An arginine stands on a loop of the DUF1851 domain-containing protein from Cellvibrionales, a positive charge beside a stretch of hydrophobic and acidic side chains. That surface is the target site for a helical minibinder of 89 residues.

The target sequence: MDNEVDIFAPVTDLGKRDALECWRWLVGKKASMCLLTSMGDLFFKRKEGLLNKERVYFLDTGTGEMELAAKSWSTFREMIAAMKDIPGHWFKYRLLLELVDQPLTQGCCYSPIRPPIMGGEYITENYQSISWEVHLDLLGQIYEQLNGLPPGTPIASISLKIEED

The starting binder: SRLNPLSPGQIRKAKSQFKARFEELAEAFKKAETLEEVAAIFAAAKQLHEDLMQFIGENPESVKPAKKLSLRIQKLIAPLRLDLSLRMS

This is the structural model for those sequences.
Amino acid sequence: MDNEVDIFAPVTDLGKRDALECWRWLVGKKASMCLLTSMGDLFFKRKEGLLNKERVYFLDTGTGEMELAAKSWSTFREMIAAMKDIPGHWFKYRLLLELVDQPLTQGCCYSPIRPPIMGGEYITENYQSISWEVHLDLLGQIYEQLNGLPPGTPIASISLKIEED
Amino acid sequence: SRLNPLSPGQIRKAKSQFKARFEELAEAFKKAETLEEVAAIFAAAKQLHEDLMQFIGENPESVKPAKKLSLRIQKLIAPLRLDLSLRMS
């Protein structure tokens, strides 16, 4: 049997909402979401610097860290199309392969039940299929509150906002 | 599905009932102190979402007005599951 997996989540309409609303504190107001991985991480682009160059970044929603993915959107598309020079950590491929028995439905991604920063392990038992919007909302709120906190701050101090009508 | 579709008024009433259940669970979560309380709220929130999904399946014309509530319920369920995980560790 072929061991094929979808590395990108089965989502549409990434641009109809501010999917990055809970991440603006990190990615900035000008960031545009490009792609969501099956493991709930994302690629976004933004224009920066005096030359207004559009760069593509990877955001690991499990660590709250971002990194440059490509110097331009066209370079990024070529990297993905050829699957060439892809950093090994982007797609969490080893864990993703273990999740293939739990196919994603439309609009969902795999999301940690407990984020790694709260002691969640990278194992299938700590992952669930949920709405991509719920995933980004929850983790964005968690990492915003953890950002800038002194070491040793109790995790119980995290306050989550349940979205109003 | 149903032989006689629900009227717009009946759909609005059903949605109001689902919304009231959601608000009770959200308030209960704010007040919850024990593992057992959070576990009960989590189970009820999952049941609420399943009931809403069943209602949508039986009444396809209600999908649009129910979409926002479905998302709100899911935004309650994920924090409940996280809270349970933290309490159980």

Every structure and outcome here is computed, and none is measured in an experiment. Each step makes one or more mutations in the parent, the best binder so far, and is judged against it.

What is the predicted binding consequence of Ala78Ser? Decline. The drop is large, so the starting design remains the parent. Ala78, on the binder's third helix, just grazes the target's Ile130, Val134 and Leu138. Serine keeps those faint contacts and also brushes the target's Gln128. A likely cost is placing a hydroxyl among hydrophobic side chains, which cannot replace the hydrogen bonds it would make with water.

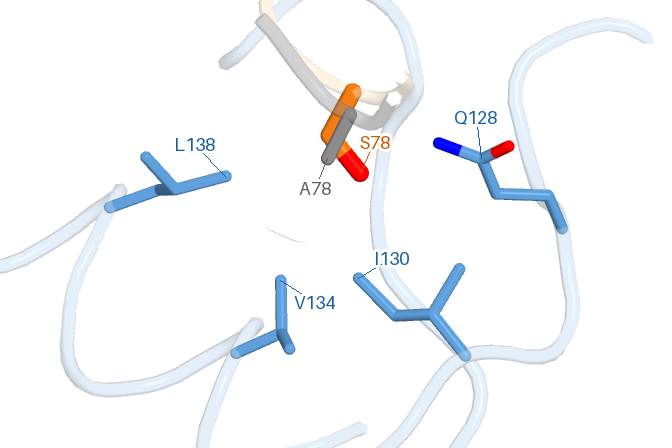
Ala78Ser, with the old side chain in gray, the new one in orange, and the target's Gln128, Ile130, Val134 and Leu138 in blue. In every panel, a dashed line is a polar contact in that particular model; the text follows the consensus of the predictions, so the two can differ.

What does Lys75Met do to the strength of the complex? It is predicted to weaken it greatly, and the mutation is dropped. Lys75, about a turn earlier on the same helix, lies against the target's Val134 and Asp137. Methionine keeps both contacts and adds the target's Leu138, but it has no charge. Extra packing apparently cannot make up for losing a positive group beside an aspartate.

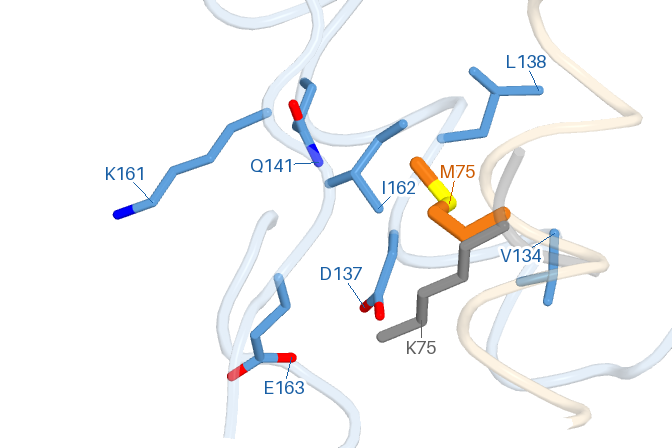
Lys75Met, with target residues including Val134, Asp137 and Leu138.

Is there any binding benefit from Arg72His, Ala78Pro and Leu86Tyr together? None: the set is a severe predicted liability and is discarded. In the parent's third helix, Arg72 skims the target's Glu163 and Glu164, Ala78 grazes the hydrophobic patch, and Leu86 rests on the target's Arg114. The variant cannot be placed reliably on the target, so there are no new contacts to read. Proline often disrupts a helix, which makes it a suspect but not a proven cause.

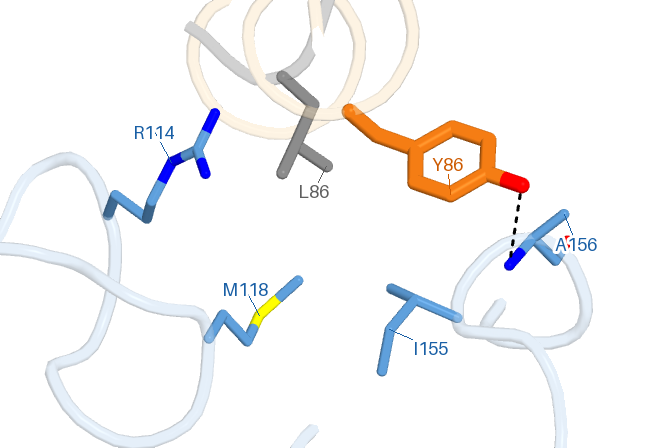
Leu86Tyr, with the target's Arg114, Met118, Ile155 and Ala156.

Which word describes the modelled effect of Pro79Arg on binding? Improvement. This variant becomes the parent. Pro79, in the third helix, touches the target's Leu160, while arginine reaches both Leu160 and Ile162. The binder's Lys75 also gains a salt bridge to the target's Asp137 and a contact with its Ile162. The benefit may come from arginine's longer reach, from relieving the helix of a proline, or from both.

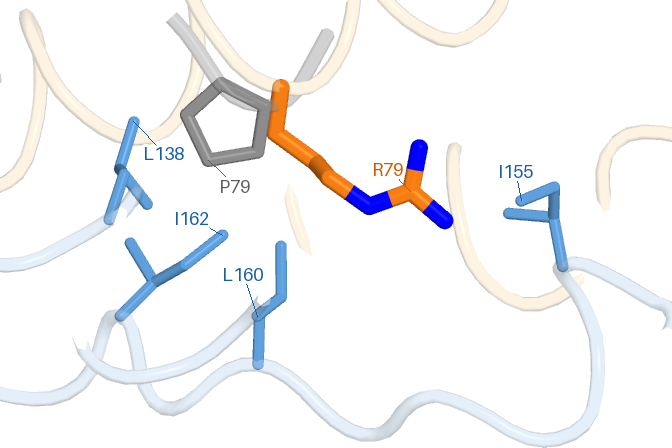
Pro79Arg, with the target's Leu138, Ile155, Leu160 and Ile162.

How does Leu82Tyr change the strength of the complex? It weakens the modelled complex sharply, so leucine stays. Leu82, a turn further along the binder's helix, sits against the target's Arg114 and Met118. Tyrosine keeps the arginine contact but trades the methionine for the target's Pro115. A rigid ring with a polar tip seems to suit this spot less well than a compact aliphatic side chain.

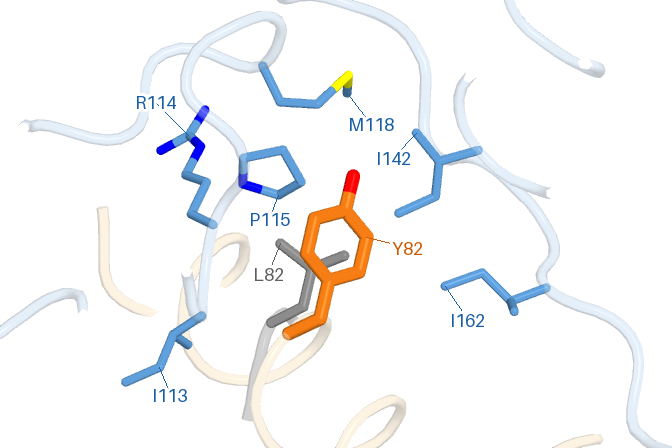
Leu82Tyr, with target residues including Arg114, Pro115 and Met118.

Does binding gain anything from Phe22Met, Leu71Val and Arg79Gln? No, it is predicted to suffer badly, and the parent stands. Position 22, on the binder's first helix, loses its packing against the target's Ile162 and only brushes Glu163. On the third helix, the shorter Val71 hardly reaches the target's Glu133, where leucine rests in the parent. Gln79 still meets the target's Leu160 and Ile162. Thinner packing could explain the loss, but the three effects cannot be separated.

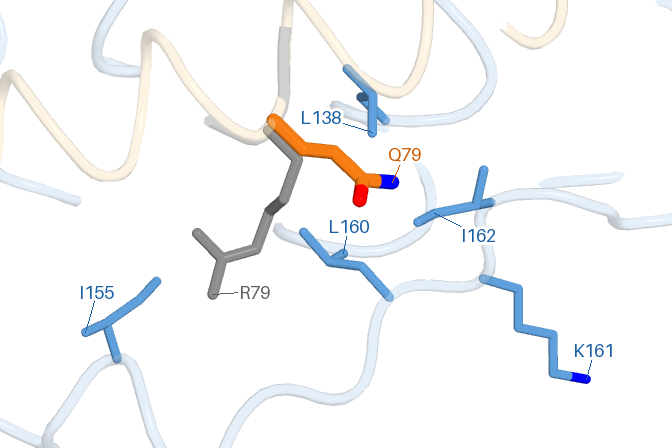
Arg79Gln, with target residues including Leu138, Leu160 and Ile162.

What is expected for binding with Phe22Leu, Lys68Tyr and Leu82Tyr? Decline. It is a steep one, and none of the three is kept. The binder's position 22 lets go of the target's Ile162, and position 68, in the third helix, loses a faint touch on the target's Asp165. Tyr82 meets the target's Pro115 in place of Arg114 and Met118. Leu82Tyr is damaging by itself, so it plausibly accounts for much of this result.

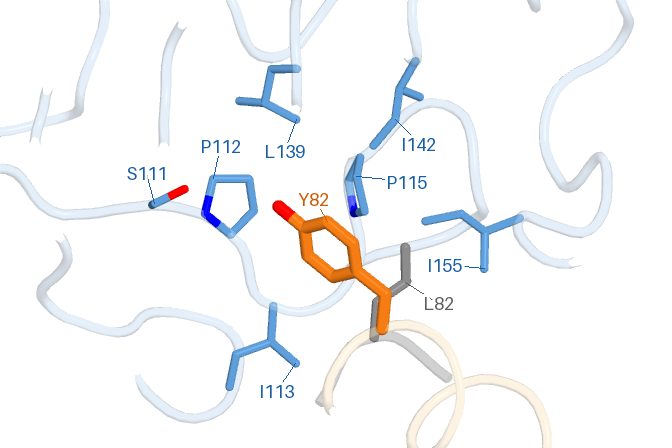
Leu82Tyr, with target residues including Ile113, Pro115 and Ile142.

What does Leu71Asn do to the computed strength of the complex? Nothing notable, and the parent keeps leucine. Where Leu71 leans on the target's Glu133, asparagine hydrogen-bonds to Ser131 and Glu133 and lies against Val134. The binder's Arg72 also reaches the target's Asp165, and its Gln74 bonds to the backbone of the target's Ser131. New hydrogen bonds need not bring a net gain, perhaps because each replaces a bond to water.

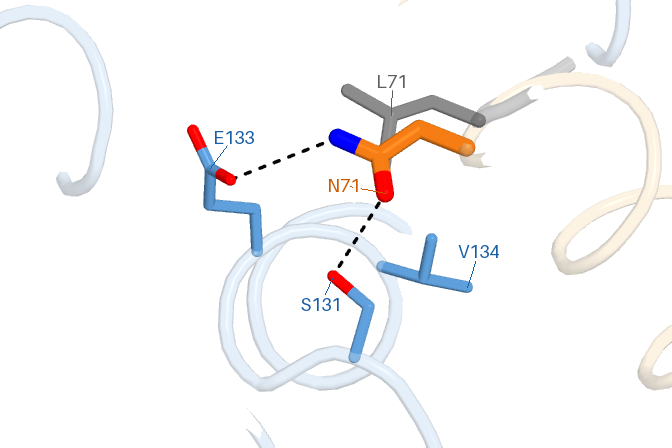
Leu71Asn, with the target's Ser131, Glu133 and Val134.

Any binding benefit from Ser62Ala with Ala78Val? Yes, a predicted benefit, and both mutations pass into the new parent. Position 62, earlier in the third helix, has no lasting target contact in either form. Ala78 only skims the target's Gln128 and Leu138, whereas valine settles against Ile130, Val134 and Leu138. The contacts point to valine as the likelier contributor, although it is not tested alone. Together with the serine result, this suggests that the patch prefers a nonpolar partner large enough to reach it.

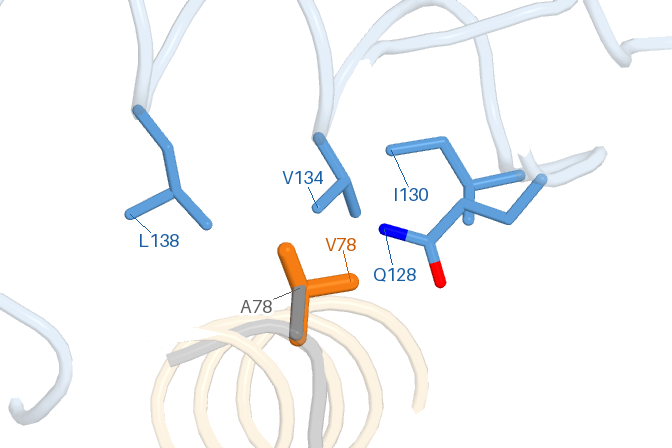
Ala78Val, with the target's Gln128, Ile130, Val134 and Leu138.

What, is the predicted binding consequence of Lys67His? None. The two designs fare about equally, and lysine stays. Lys67, in the binder's third helix, forms a salt bridge with the target's Glu133, and histidine replaces it with a hydrogen bond to the same residue. Either the two polar contacts are worth about the same here, or neither contributes much.

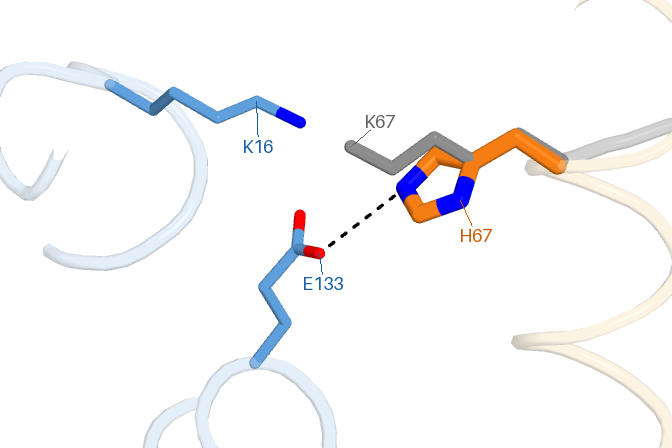
Lys67His, with the target's Lys16 and Glu133.

What does Leu71Asn do to the complex now that the parent carries Ala62 and Val78? It weakens the predicted binding and is not kept. The binder gives up leucine's contact with the target's Glu133, and asparagine rests on Val134 without its earlier hydrogen bonds. The binder's Gln74 gains contacts with the target's Ile130 and the Ser131 backbone, but Val78 loses the target's Val134. Those missing interactions may explain why a mutation that is neutral in one parent is costly in another.

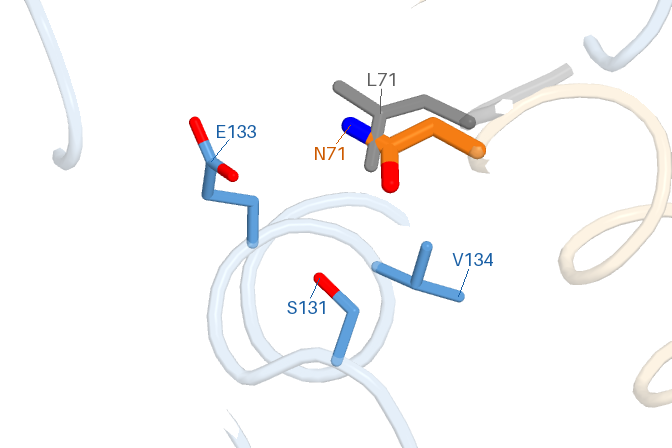
Leu71Asn, shown beside the target's Ser131, Glu133 and Val134.

Do Lys75Trp and Leu82Tyr bring any binding benefit? None: the pair is computed to be a heavy liability and is rejected. The binder adopts a different pose. Trp75 lies among the target's Leu138, Ile142, Ile155, Ile158 and Leu160, giving up lysine's salt bridge to Asp137 and its contacts with Val134 and Ile162. Tyr82 keeps the target's Met118 but leaves Arg114 for Ile155. Both positions have already proved sensitive to single mutations, so either could be responsible.

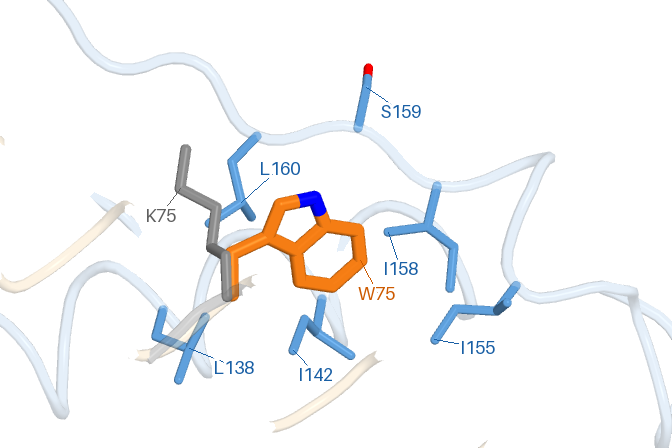
Lys75Trp, with the old binder laid onto the new pose and target residues including Leu138, Ile142, Ile155 and Leu160.

Which verdict sums up the modelled binding effect of Arg81Ala? Decline. The parent keeps its arginine. From the third helix, Arg81 lies along the target's Ile113 and Gln128 and hydrogen-bonds to the glutamine, while alanine scarcely reaches the isoleucine. The binder's Val78 also loses the target's Val134. A new bond from the binder's Gln74 to the backbone of the target's Ser131 apparently cannot repay these losses.

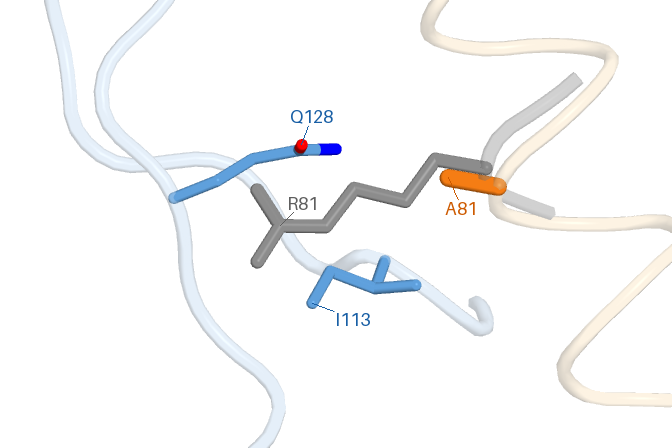
Arg81Ala, with the target's Ile113 and Gln128.

What do Phe22Tyr, Ala26Ser and Leu86Phe do to the strength of the complex? Nothing notable is predicted, so the parent is unchanged. On the first helix, Tyr22 keeps the target's Glu163 but loses Ile162, and position 26 grazes that glutamate either way. Phe86 adds the target's Met118 to leucine's contacts with Arg114 and Ile155. Elsewhere the binder's Arg72 gains the target's Ile162, and its Arg79 and Leu82 gain the target's Ile155, while Val78 slips off the target's Val134. The gains and losses may simply cancel.

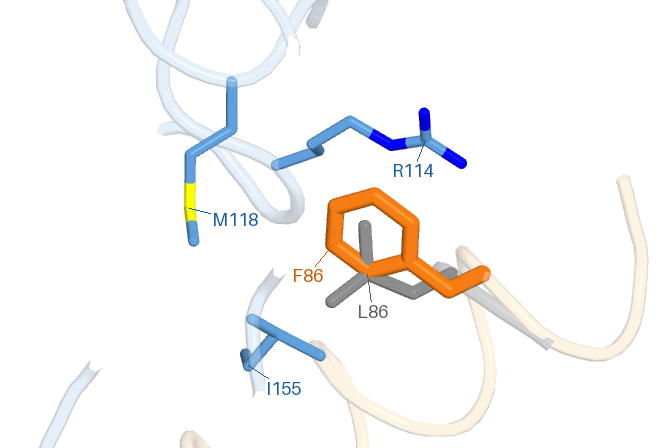
Leu86Phe, with the target's Arg114, Met118 and Ile155.

Is binding helped by Phe22Leu, Lys75Tyr and Ser85Asp? No, they are a major predicted liability and are left behind. The binder's positions 22 and 76 both lose the target's Ile162. Tyr75 hydrogen-bonds to the target's Gln141 and the Lys161 backbone, but forfeits the Asp137 salt bridge and its own contact with Ile162. Near the end of the third helix, Asp85 keeps serine's backbone hydrogen bond with the target's Arg114, swaps the other hydrogen bond for a salt bridge, and presses against Ile113 and Arg114. The loss of Lys75 is a reasonable suspect, though this step does not isolate it.

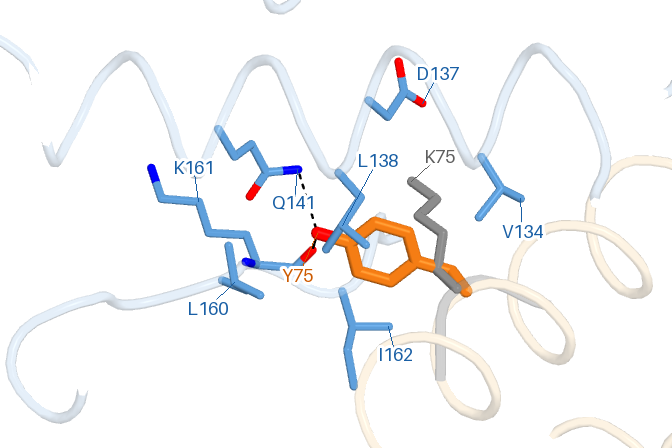
Lys75Tyr, with target residues including Val134, Asp137, Gln141 and Lys161.

What is the expected binding consequence of Met53Gln, Lys64Glu and Arg79Ile? Improvement. All three enter the parent. Position 53, on the second helix, and position 64, on the third, make no consistent target contact before or after. Ile79 keeps the target's Leu160 and Ile162 and adds Leu138, so a branched hydrocarbon now meets three of its own kind. The binder's Arg72 gains the target's Ile162, while its Phe22 and Arg72 stop packing against the target's Glu163 and its Lys67 loses the salt bridge to the target's Glu133. Isoleucine offers the most direct explanation, but the other two mutations may contribute.

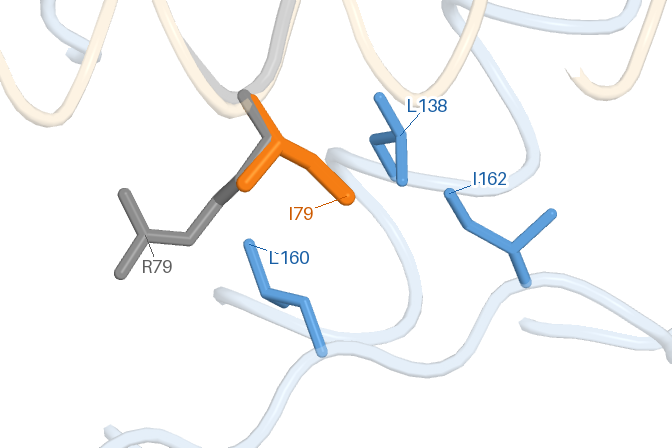
Arg79Ile, with the target's Leu138, Leu160 and Ile162.

What does Phe22Leu alone do to the modelled strength of the complex? Nothing of note, and phenylalanine stays. Either side chain rests on the target's Ile162. With leucine, the binder's Leu76 loses that isoleucine and its Arg72 loses a hydrogen bond to the backbone of the target's Glu163, but its Lys67 is no longer close to the like charge of the target's Lys16. These shifts may offset one another. The result also hints that Phe22Leu is not the main problem in the earlier combinations, although their parents differ.

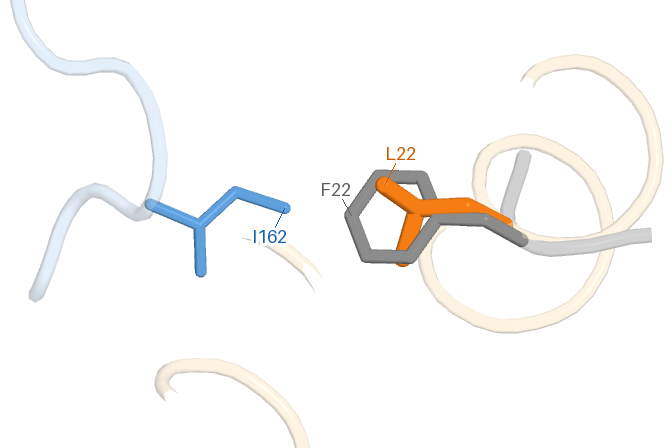
Phe22Leu, with the target's Ile162.

The best design overall carries Met53Gln, Ser62Ala, Lys64Glu, Ala78Val and Pro79Ile. It is predicted to bind far better than the starting design, and its interface is modelled with confidence.

Its sequence: SRLNPLSPGQIRKAKSQFKARFEELAEAFKKAETLEEVAAIFAAAKQLHEDLQQFIGENPEAVEPAKKLSLRIQKLIVILRLDLSLRMS

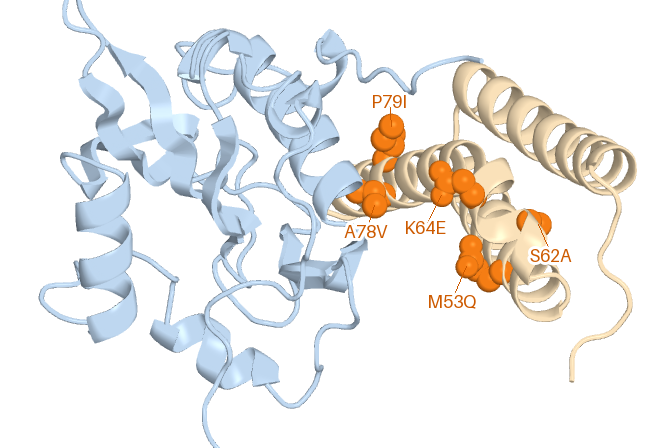
The whole final complex, with the target in pale blue, the binder in pale orange, and the side chains that differ from the start as orange spheres.

Against this target, the predictions favor a binder whose third helix presents a hydrophobic center flanked by polar anchors. In the center they favor aliphatic side chains: Val78 against the target's Ile130, Val134 and Leu138, Ile79 against its Leu138, Leu160 and Ile162, and Leu82 against its Arg114 and Met118. The valine and isoleucine each arrive with other mutations, so their credit is inferred, and arginine also improves on proline at position 79.

The favored anchors are the binder's Lys75, which pairs with the target's Asp137, and Arg81, which spans the target's Ile113 and Gln128. The binder's Ser85, Leu86 and Ser89 gather around the target's Arg114, though none is tested alone. There appears to be more freedom at binder positions 22 and 67, where leucine and histidine respectively make little difference.

The predictions argue against replacing the binder's Lys75 with an uncharged residue, trimming Arg81 to alanine, or placing serine at 78, proline at 79 or tyrosine at 82. With Ala62 and Val78 present, they also prefer leucine to asparagine at 71. Throughout, added contacts seem most likely to help when they suit the local chemistry and leave the anchors in place.